Sequence variants of a minibinder against a Methylorubrum pyrophosphokinase

The target was 2-amino-4-hydroxy-6-hydroxymethyldihydropteridine pyrophosphokinase from Methylorubrum extorquens: MTRAYLGLGSNIGDKAAMLAGAVEHLAATPGIRVVARSADYRTPPWGDTDQDWFLNAAVAIDTELTPHGLLEVCLSIEAALGRVRERRWGPRVIDIDVLAYEGAQVSDERLVLPHRFVRERAFVLVPLAEIAPDLVIGGETVREALAKLDPSGIERVE

The starting design was a 91-residue minibinder: ESVLSKLKKAIKKFEKDFDKVAKKYPNDNKKFFKAGMKLVKKFYKEIEKLNKQADEEEQENEDELDDLFNEAMKIYRDRRRQVKWLSLRKQ

Predicted complex (target, then binder):
Amino acid sequence: MTRAYLGLGSNIGDKAAMLAGAVEHLAATPGIRVVARSADYRTPPWGDTDQDWFLNAAVAIDTELTPHGLLEVCLSIEAALGRVRERRWGPRVIDIDVLAYEGAQVSDERLVLPHRFVRERAFVLVPLAEIAPDLVIGGETVREALAKLDPSGIERVE
Amino acid sequence: ESVLSKLKKAIKKFEKDFDKVAKKYPNDNKKFFKAGMKLVKKFYKEIEKLNKQADEEEQENEDELDDLFNEAMKIYRDRRRQVKWLSLRKQ
Repeated sequence: MTRAYLGLGSNIGDKAAMLAGAVEHLAATPGIRVVARSADYRTPPWGDTDQDWFLNAAVAIDTELTPHGLLEVCLSIEAALGRVRERRWGPRVIDIDVLAYEGAQVSDERLVLPHRFVRERAFVLVPLAEIAPDLVIGGETVREALAKLDPSGIERVE
Repeated sequence: ESVLSKLKKAIKKFEKDFDKVAKKYPNDNKKFFKAGMKLVKKFYKEIEKLNKQADEEEQENEDELDDLFNEAMKIYRDRRRQVKWLSLRKQ
């Protein structure tokens, strides 16, 4: 099995339930073992609008899937959690982003690993630092990358 | 006018408007976020409205309609994710 890291995000509806559902589906997927999950974190957007807070978490997994196989599973879980009928997705949304896959550098139309922006976004680095502060991405640790950013406004949900 | 026709129009309008916002604010992440999220929320509301209408009315070509709702939701999620990742850079 190979170590990979995922970012979870939701900003509409029952956000905590969507994040929990994503973890449950991941854990139920053959060839995936959930190793760690961060707390949920609230991230305020720049614009001041109703109910615009994002809820984000990070997950560490061990997987037998290839990077693209993992992407397909993540997309399938997003679809399943959003479905209102057998074949129709509703407006409820969960984002499951593949952040890093141990030993892989991928750059194609569907998948870029490590994630192009992961080192530059506090909303993903804050939860990721909870579970993997010493993970190296692009020549620096998560802790080092986060130290260069301003995490103000991001709040851990208890 | 059918839900299918309305949904096709909503998708085309959203994609056109989103492209305009992206061109208007290529280097201003805060303005891009504000304008982009406004469009994304409007599109979400239209999808929700049309979904409700589809539930209340008998539909011909229900499989084609379901496929189009799934396409609309994919577009909505992709653009919302784009706005999120580009706009929350300095959190």

The binder's second and third helices faced a target site comprising an arginine-rich loop around Arg87, a strand bearing Asp95 and Asp97, and nonpolar surfaces around Pro45, Pro91 and Phe123. All structures and effects on binding were computed, not measured, and reflect how a structure prediction model rated the interface. Each round was compared with the parent sequence, the best design up to that point.

Round 1. N51L replaced a second-helix asparagine that hydrogen-bonded to target Arg88. The replacement was predicted to improve binding and was kept. Leu51 lay against target Arg87, Gly90 and Pro91, suggesting that this charged loop also offered useful nonpolar surface.

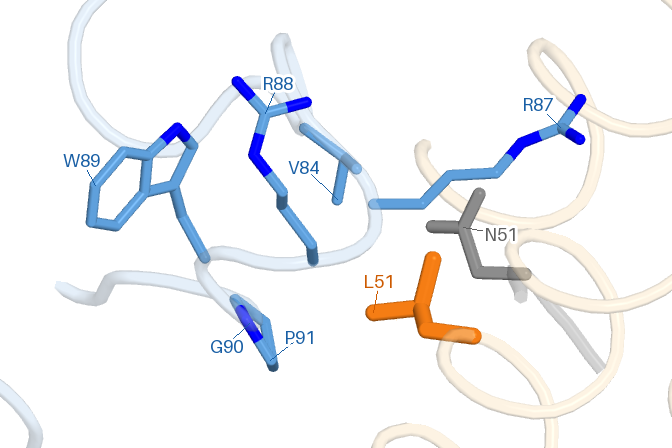
N51L beside target Val84 and Arg87 through Pro91, with the old side chain gray, the new one orange and target residues blue. Dashes in these pictures mark polar contacts in a single prediction; a bond that most other predictions lack is treated as absent in the text.

Round 2. F33Y and V40L altered the second helix, where Phe33 touched target Trp46 and Val40 had no lasting target contact. The pair scored above the parent sequence and was carried forward. Tyr33 still met Trp46, Leu40 stayed off the target, and binder Tyr44 gained a hydrogen bond to the target's Pro91 backbone. Neither replacement could be credited separately.

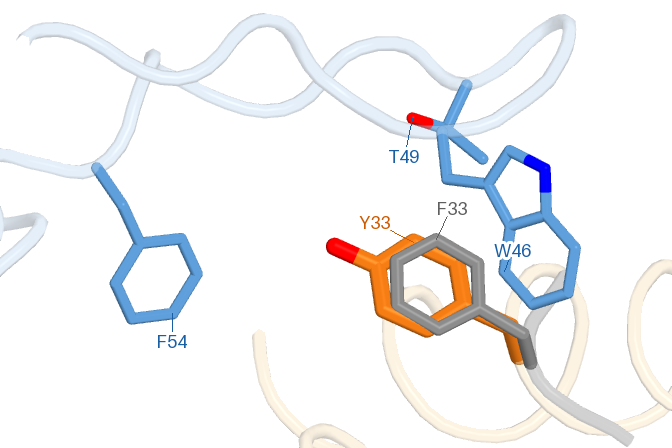
F33Y with target Trp46, Thr49 and Phe54.

Round 3. K30E changed a lysine that grazed target Trp46 and Gly47, and L51W a leucine resting on target Val84, Arg87, Gly90 and Pro91. Together they were predicted to impair binding severely. Glu30 met Trp46, while Trp51 added hydrogen bonds to the target backbone at Arg87 and Trp89. The bulky ring or the charge reversal may have outweighed these additions.

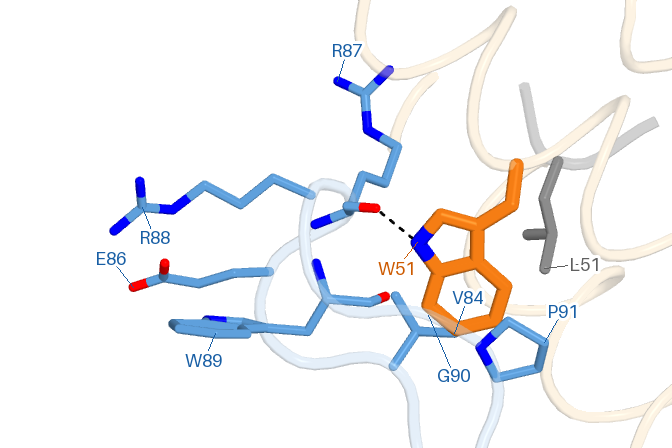
L51W with target Val84 and Glu86 through Pro91.

Round 4. L51H and D55Y replaced the same leucine and an aspartate lying against target Arg87 and Arg88. This variant scored below the parent sequence. Both positions kept their neighbours, and His51 hydrogen-bonded to the Arg87 backbone. Added polarity at position 51, or the loss of an acid beside arginines, may have been responsible.

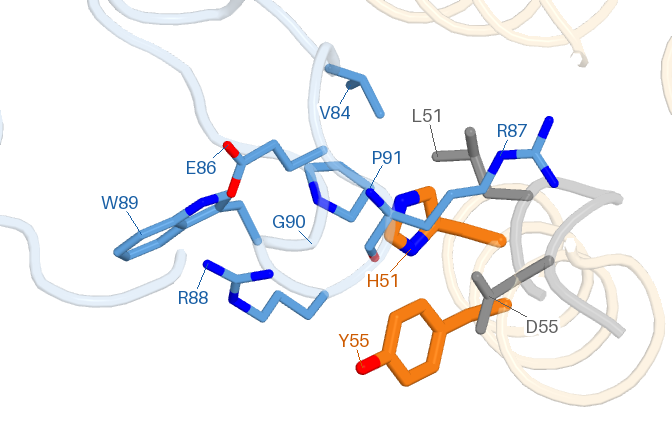
L51H and D55Y near target Val84, Arg87, Arg88 and Pro91.

Round 5. L40V and L88P changed leucines in the binder's second helix and terminal loop, neither in sustained contact with the target. The pair was predicted to impair binding. The new residues also stayed clear of the target, so direct contacts did not explain the result.

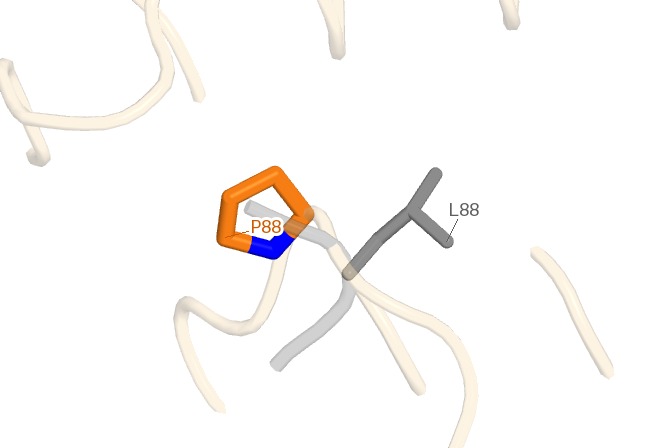
L88P, with no target residue near enough to draw.

Round 6. S87L replaced a terminal-loop serine that had no regular partner on the target. Predicted binding was essentially unchanged, and the parent sequence was retained. Leu87 reached target Thr43, Trp46 and Phe123, but losses elsewhere, including the contact of binder Arg80 with target Phe54, may have offset this packing.

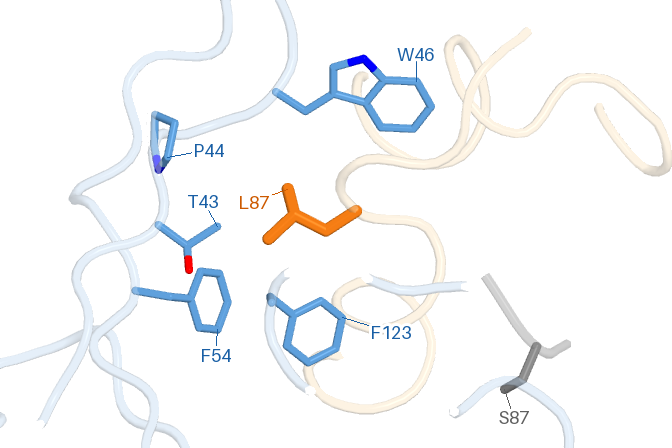
S87L near target Thr43, Trp46 and Phe123, with the old binder overlaid on the new pose.

Round 7. Y44L removed a tyrosine that touched target Ile12 and Pro91 and hydrogen-bonded to the latter's backbone, while L86P changed a leucine skimming target Phe117 and Arg121. The variant scored about level with the parent sequence and was not kept. The binder shifted, placing Leu44 against target Ile12, Pro91 and Val93, and Pro86 against Phe117. Nonpolar packing perhaps compensated for the lost bond.

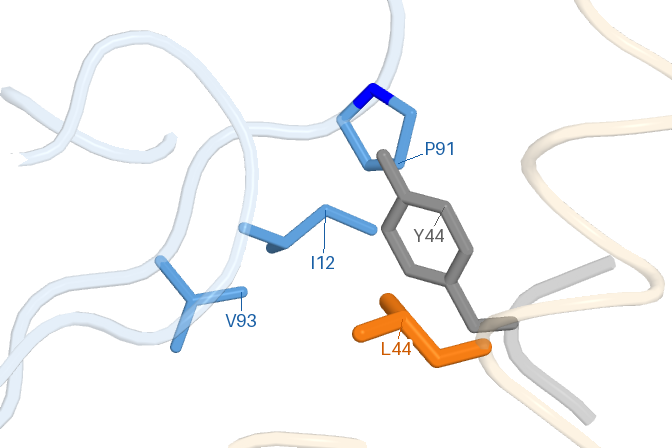
Y44L with target Ile12, Pro91 and Val93.

Round 8. L51R changed the leucine on the target's arginine-rich loop, and E62W a third-helix glutamate salt-bridged to target Arg87. These replacements were predicted to impair binding. Both new residues hydrogen-bonded to target Glu86, but the salt bridge was gone and Arg51 did not touch target Pro91. A more positive binder surface plausibly suited this basic loop poorly.

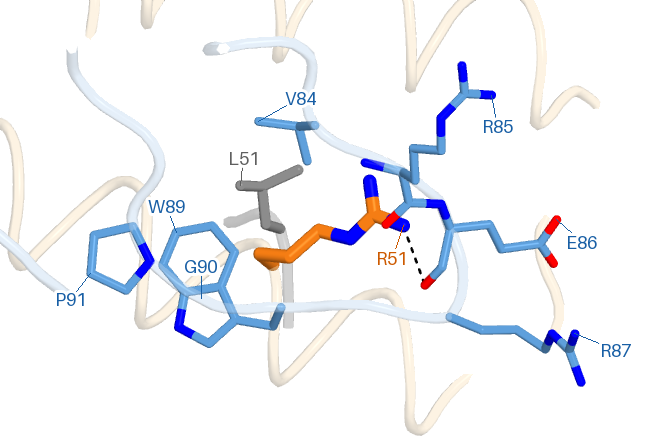
L51R near target Val84, Arg85, Glu86 and Trp89.

Round 9. N29D replaced a second-helix asparagine lying against target Trp46. No appreciable change in binding was predicted, and the parent sequence stood. Asp29 kept the contact, as might be expected from its similar size.

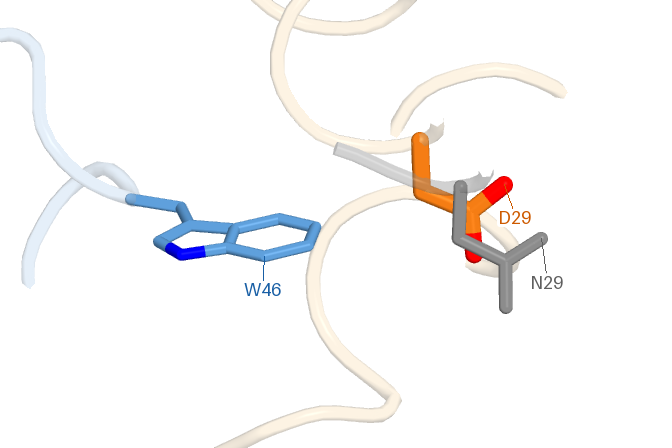
N29D beside target Trp46.

Round 10. Y44L, facing target Ile12 and Pro91, was paired with W85Y. Binder Trp85 had hydrogen-bonded to target Asp97 in a pocket lined by Leu99, His115, Phe117, Arg121, Phe123 and Val124. The combination scored below the parent sequence. Tyr85 preserved the hydrogen bonding but no longer reached Leu99, and Leu44 lacked the bond to Pro91. Incomplete filling of the pocket was one possible cause.

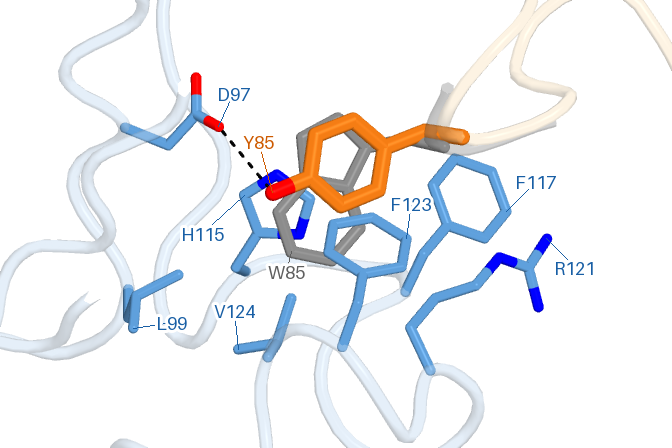
W85Y among target Asp97, Leu99, His115, Phe117 and Phe123.

Round 11. S87L and L88P were combined at two loop positions that had not engaged the target consistently. The pair was predicted to improve binding and entered the parent sequence. Both residues met target Trp46, and Leu87 also touched target Phe123 and hydrogen-bonded through its backbone to target Arg121. Since S87L alone had been neutral, proline may have helped by holding the leucine in place.

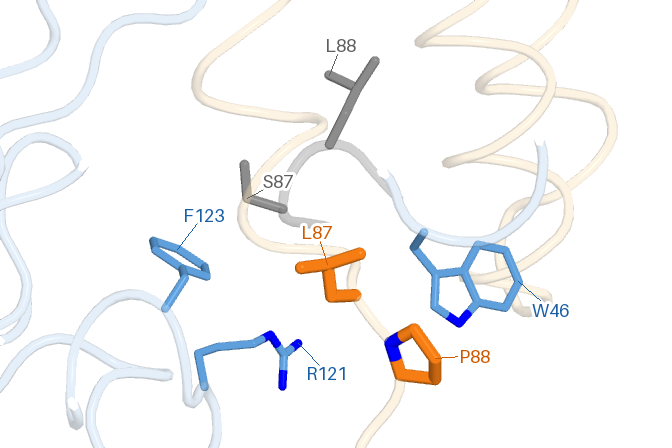
S87L and L88P near target Trp46, Arg121 and Phe123, with the old binder overlaid on the new pose.

Round 12. N29D and L40V changed two residues that now had no persistent target contact. The variant scored far below the parent sequence. Asp29 only brushed target Trp46, Val40 remained off the interface, and binder Lys41 lost a salt bridge to target Asp50. Because N29D had been neutral earlier and both L40V variants fared poorly, Leu40 may have supported the binder's own packing.

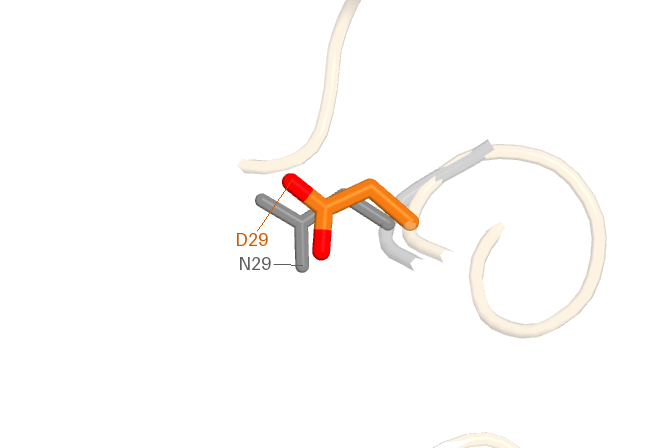
N29D, with no target residue within drawing distance.

Round 13. Y33F and P88L restored the starting residues at two positions touching target Trp46. They were predicted to impair binding greatly. Phe33 lay on target Pro45 and Trp46, whereas Leu88 met target Phe117 instead. Loss of the tyrosine hydroxyl, of proline's rigidity, or of both could have been responsible.

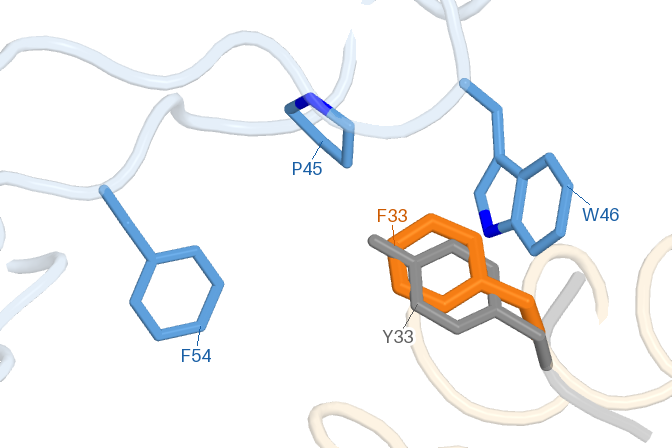
Y33F with target Pro45, Trp46 and Phe54.

Round 14. Y44L replaced a tyrosine now touching target Ile12 and hydrogen-bonding to Asp52, while R80A shortened a third-helix arginine that met target Asn11 and Phe54 and salt-bridged to Asp95. The result scored above the parent sequence, and both replacements were kept. Leu44 contacted target Ile12 and Pro91, Ala80 made only glancing contact, and binder Tyr33 gained target Pro45 and Phe54. Smaller side chains may have let the helices settle better, although their effects were not separated.

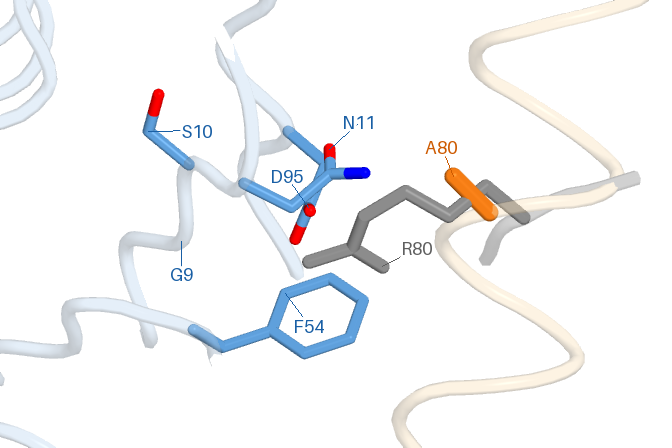
R80A near target Asn11, Phe54 and Asp95.

Round 15. Y76I replaced a third-helix tyrosine that hydrogen-bonded to target Asn11 and rested on Ile12 and Val93. This single replacement was predicted to impair binding sharply. Ile76 scarcely reached the two nonpolar residues and lost the bond, suggesting that the position needed tyrosine's reach, its hydroxyl or both.

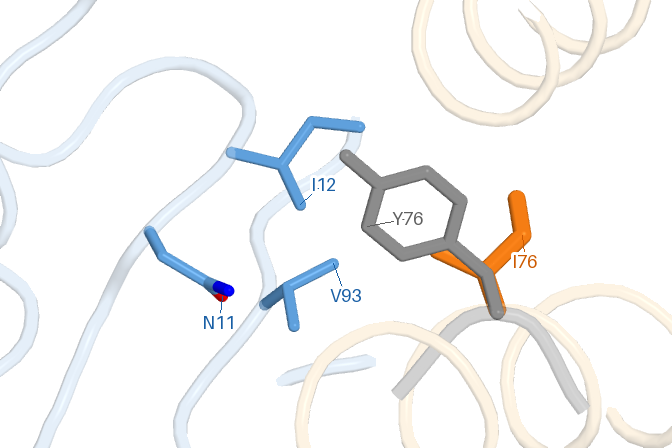
Y76I with target Asn11, Ile12 and Val93.

Round 16. N70W changed a third-helix asparagine in marginal contact with target Arg83 and Val84, and P88K the proline on target Trp46. The pair scored far below the parent sequence. Trp70 met target Ala79 and Arg83, while Lys88 left Trp46 and bonded through its backbone to target Arg121. This again fitted a role for the proline, though tryptophan's bulk could also have contributed.

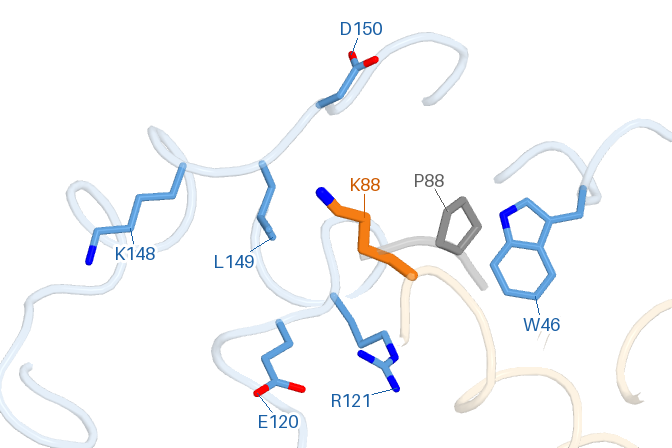
P88K near target Trp46, Glu120, Arg121 and Asp150.

Round 17. K84Y replaced a third-helix lysine that lay on target Phe54 and Phe123 and salt-bridged to Asp95 and Asp97. It was predicted to impair binding. Tyr84 retained the aromatic neighbours and hydrogen-bonded to Asp95, but a neutral hydroxyl was probably a poor substitute for positive charge beside two acids.

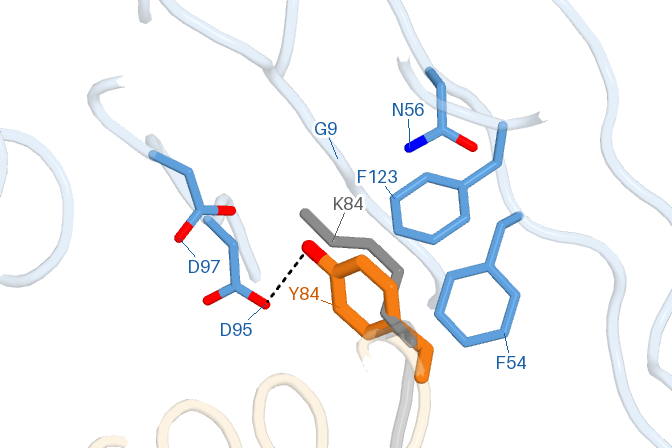
K84Y among target Phe54, Asp95, Asp97 and Phe123.

Round 18. Y33D removed a tyrosine that nestled against target Pro45, Trp46 and Phe54 and hydrogen-bonded to the Asp52 backbone. The variant scored far below the parent sequence. The binder moved, and Asp33 formed a salt bridge with target Arg121. A small acid apparently could not stand in for a ring on this nonpolar patch.

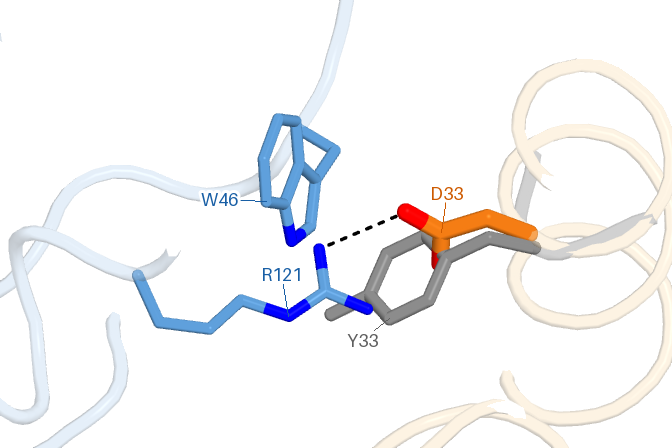
Y33D near target Trp46 and Arg121, with the old binder overlaid on the new pose.

Round 19. K30V changed a lysine on target Trp46, and W85R the tryptophan filling the pocket around target Phe117 and Phe123. Together they were predicted to impair binding severely. Val30 still touched Trp46, but the binder shifted and Arg85 lost the pocket, bonding instead to the target's Arg110 backbone. Vacating that pocket was the likelier cause, though it was not tested alone.

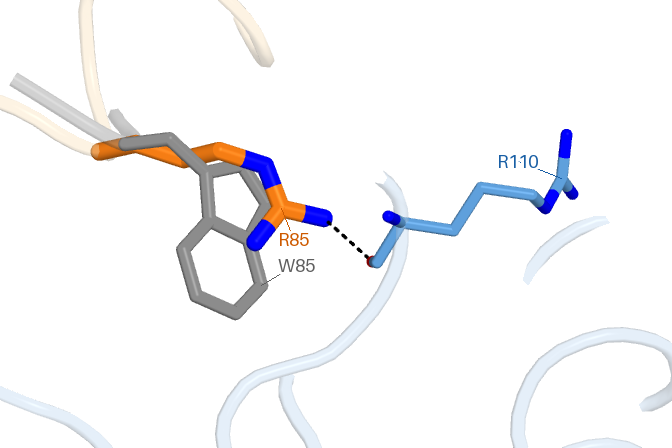
W85R beside target Arg110, with the old binder overlaid on the new pose.

The best design came from round 14 and scored far above the start, with a confidently predicted interface. It carried F33Y, V40L, Y44L, N51L, R80A, S87L and L88P: ESVLSKLKKAIKKFEKDFDKVAKKYPNDNKKFYKAGMKLLKKFLKEIEKLLKQADEEEQENEDELDDLFNEAMKIYRDRARQVKWLLPRKQ

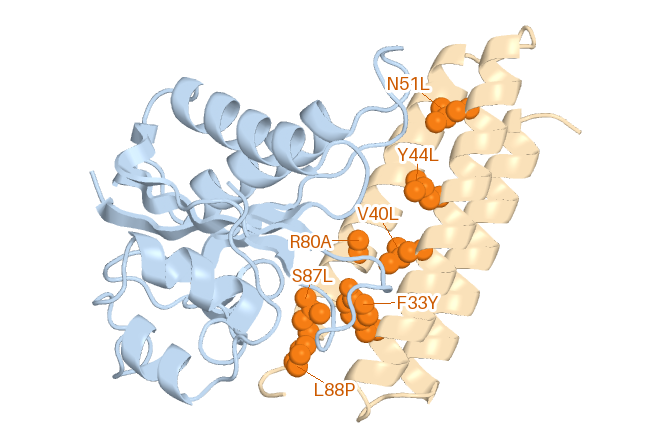
The final complex, with the target pale blue, the binder pale orange and side chains differing from the start as orange spheres.

Overall, the predictions favored three aromatic anchors on the binder: Tyr33 against target Pro45, Trp46 and Phe54; Tyr76 against target Asn11, Ile12 and Val93; and Trp85 in the pocket beside target Asp97. They also favored positive charge at binder position 84, facing target Asp95 and Asp97. In the final model, binder Arg77 and Arg81 likewise paired with target acids, while binder Asp55, Glu62 and Asp66 paired with the arginine-rich loop.

Around these anchors, the predictions favored leucine at binder position 51, beside target Val84 and Pro91. Paired replacements gave less direct support to binder Leu40 away from the interface, Leu44 with a small residue at 80, and Leu87 with Pro88 near target Trp46. The predictions disfavored shrinking the aromatic anchors or neutralizing Lys84, as well as combinations that removed Pro88 or placed bulky or polar residues at 51, even when these added hydrogen bonds.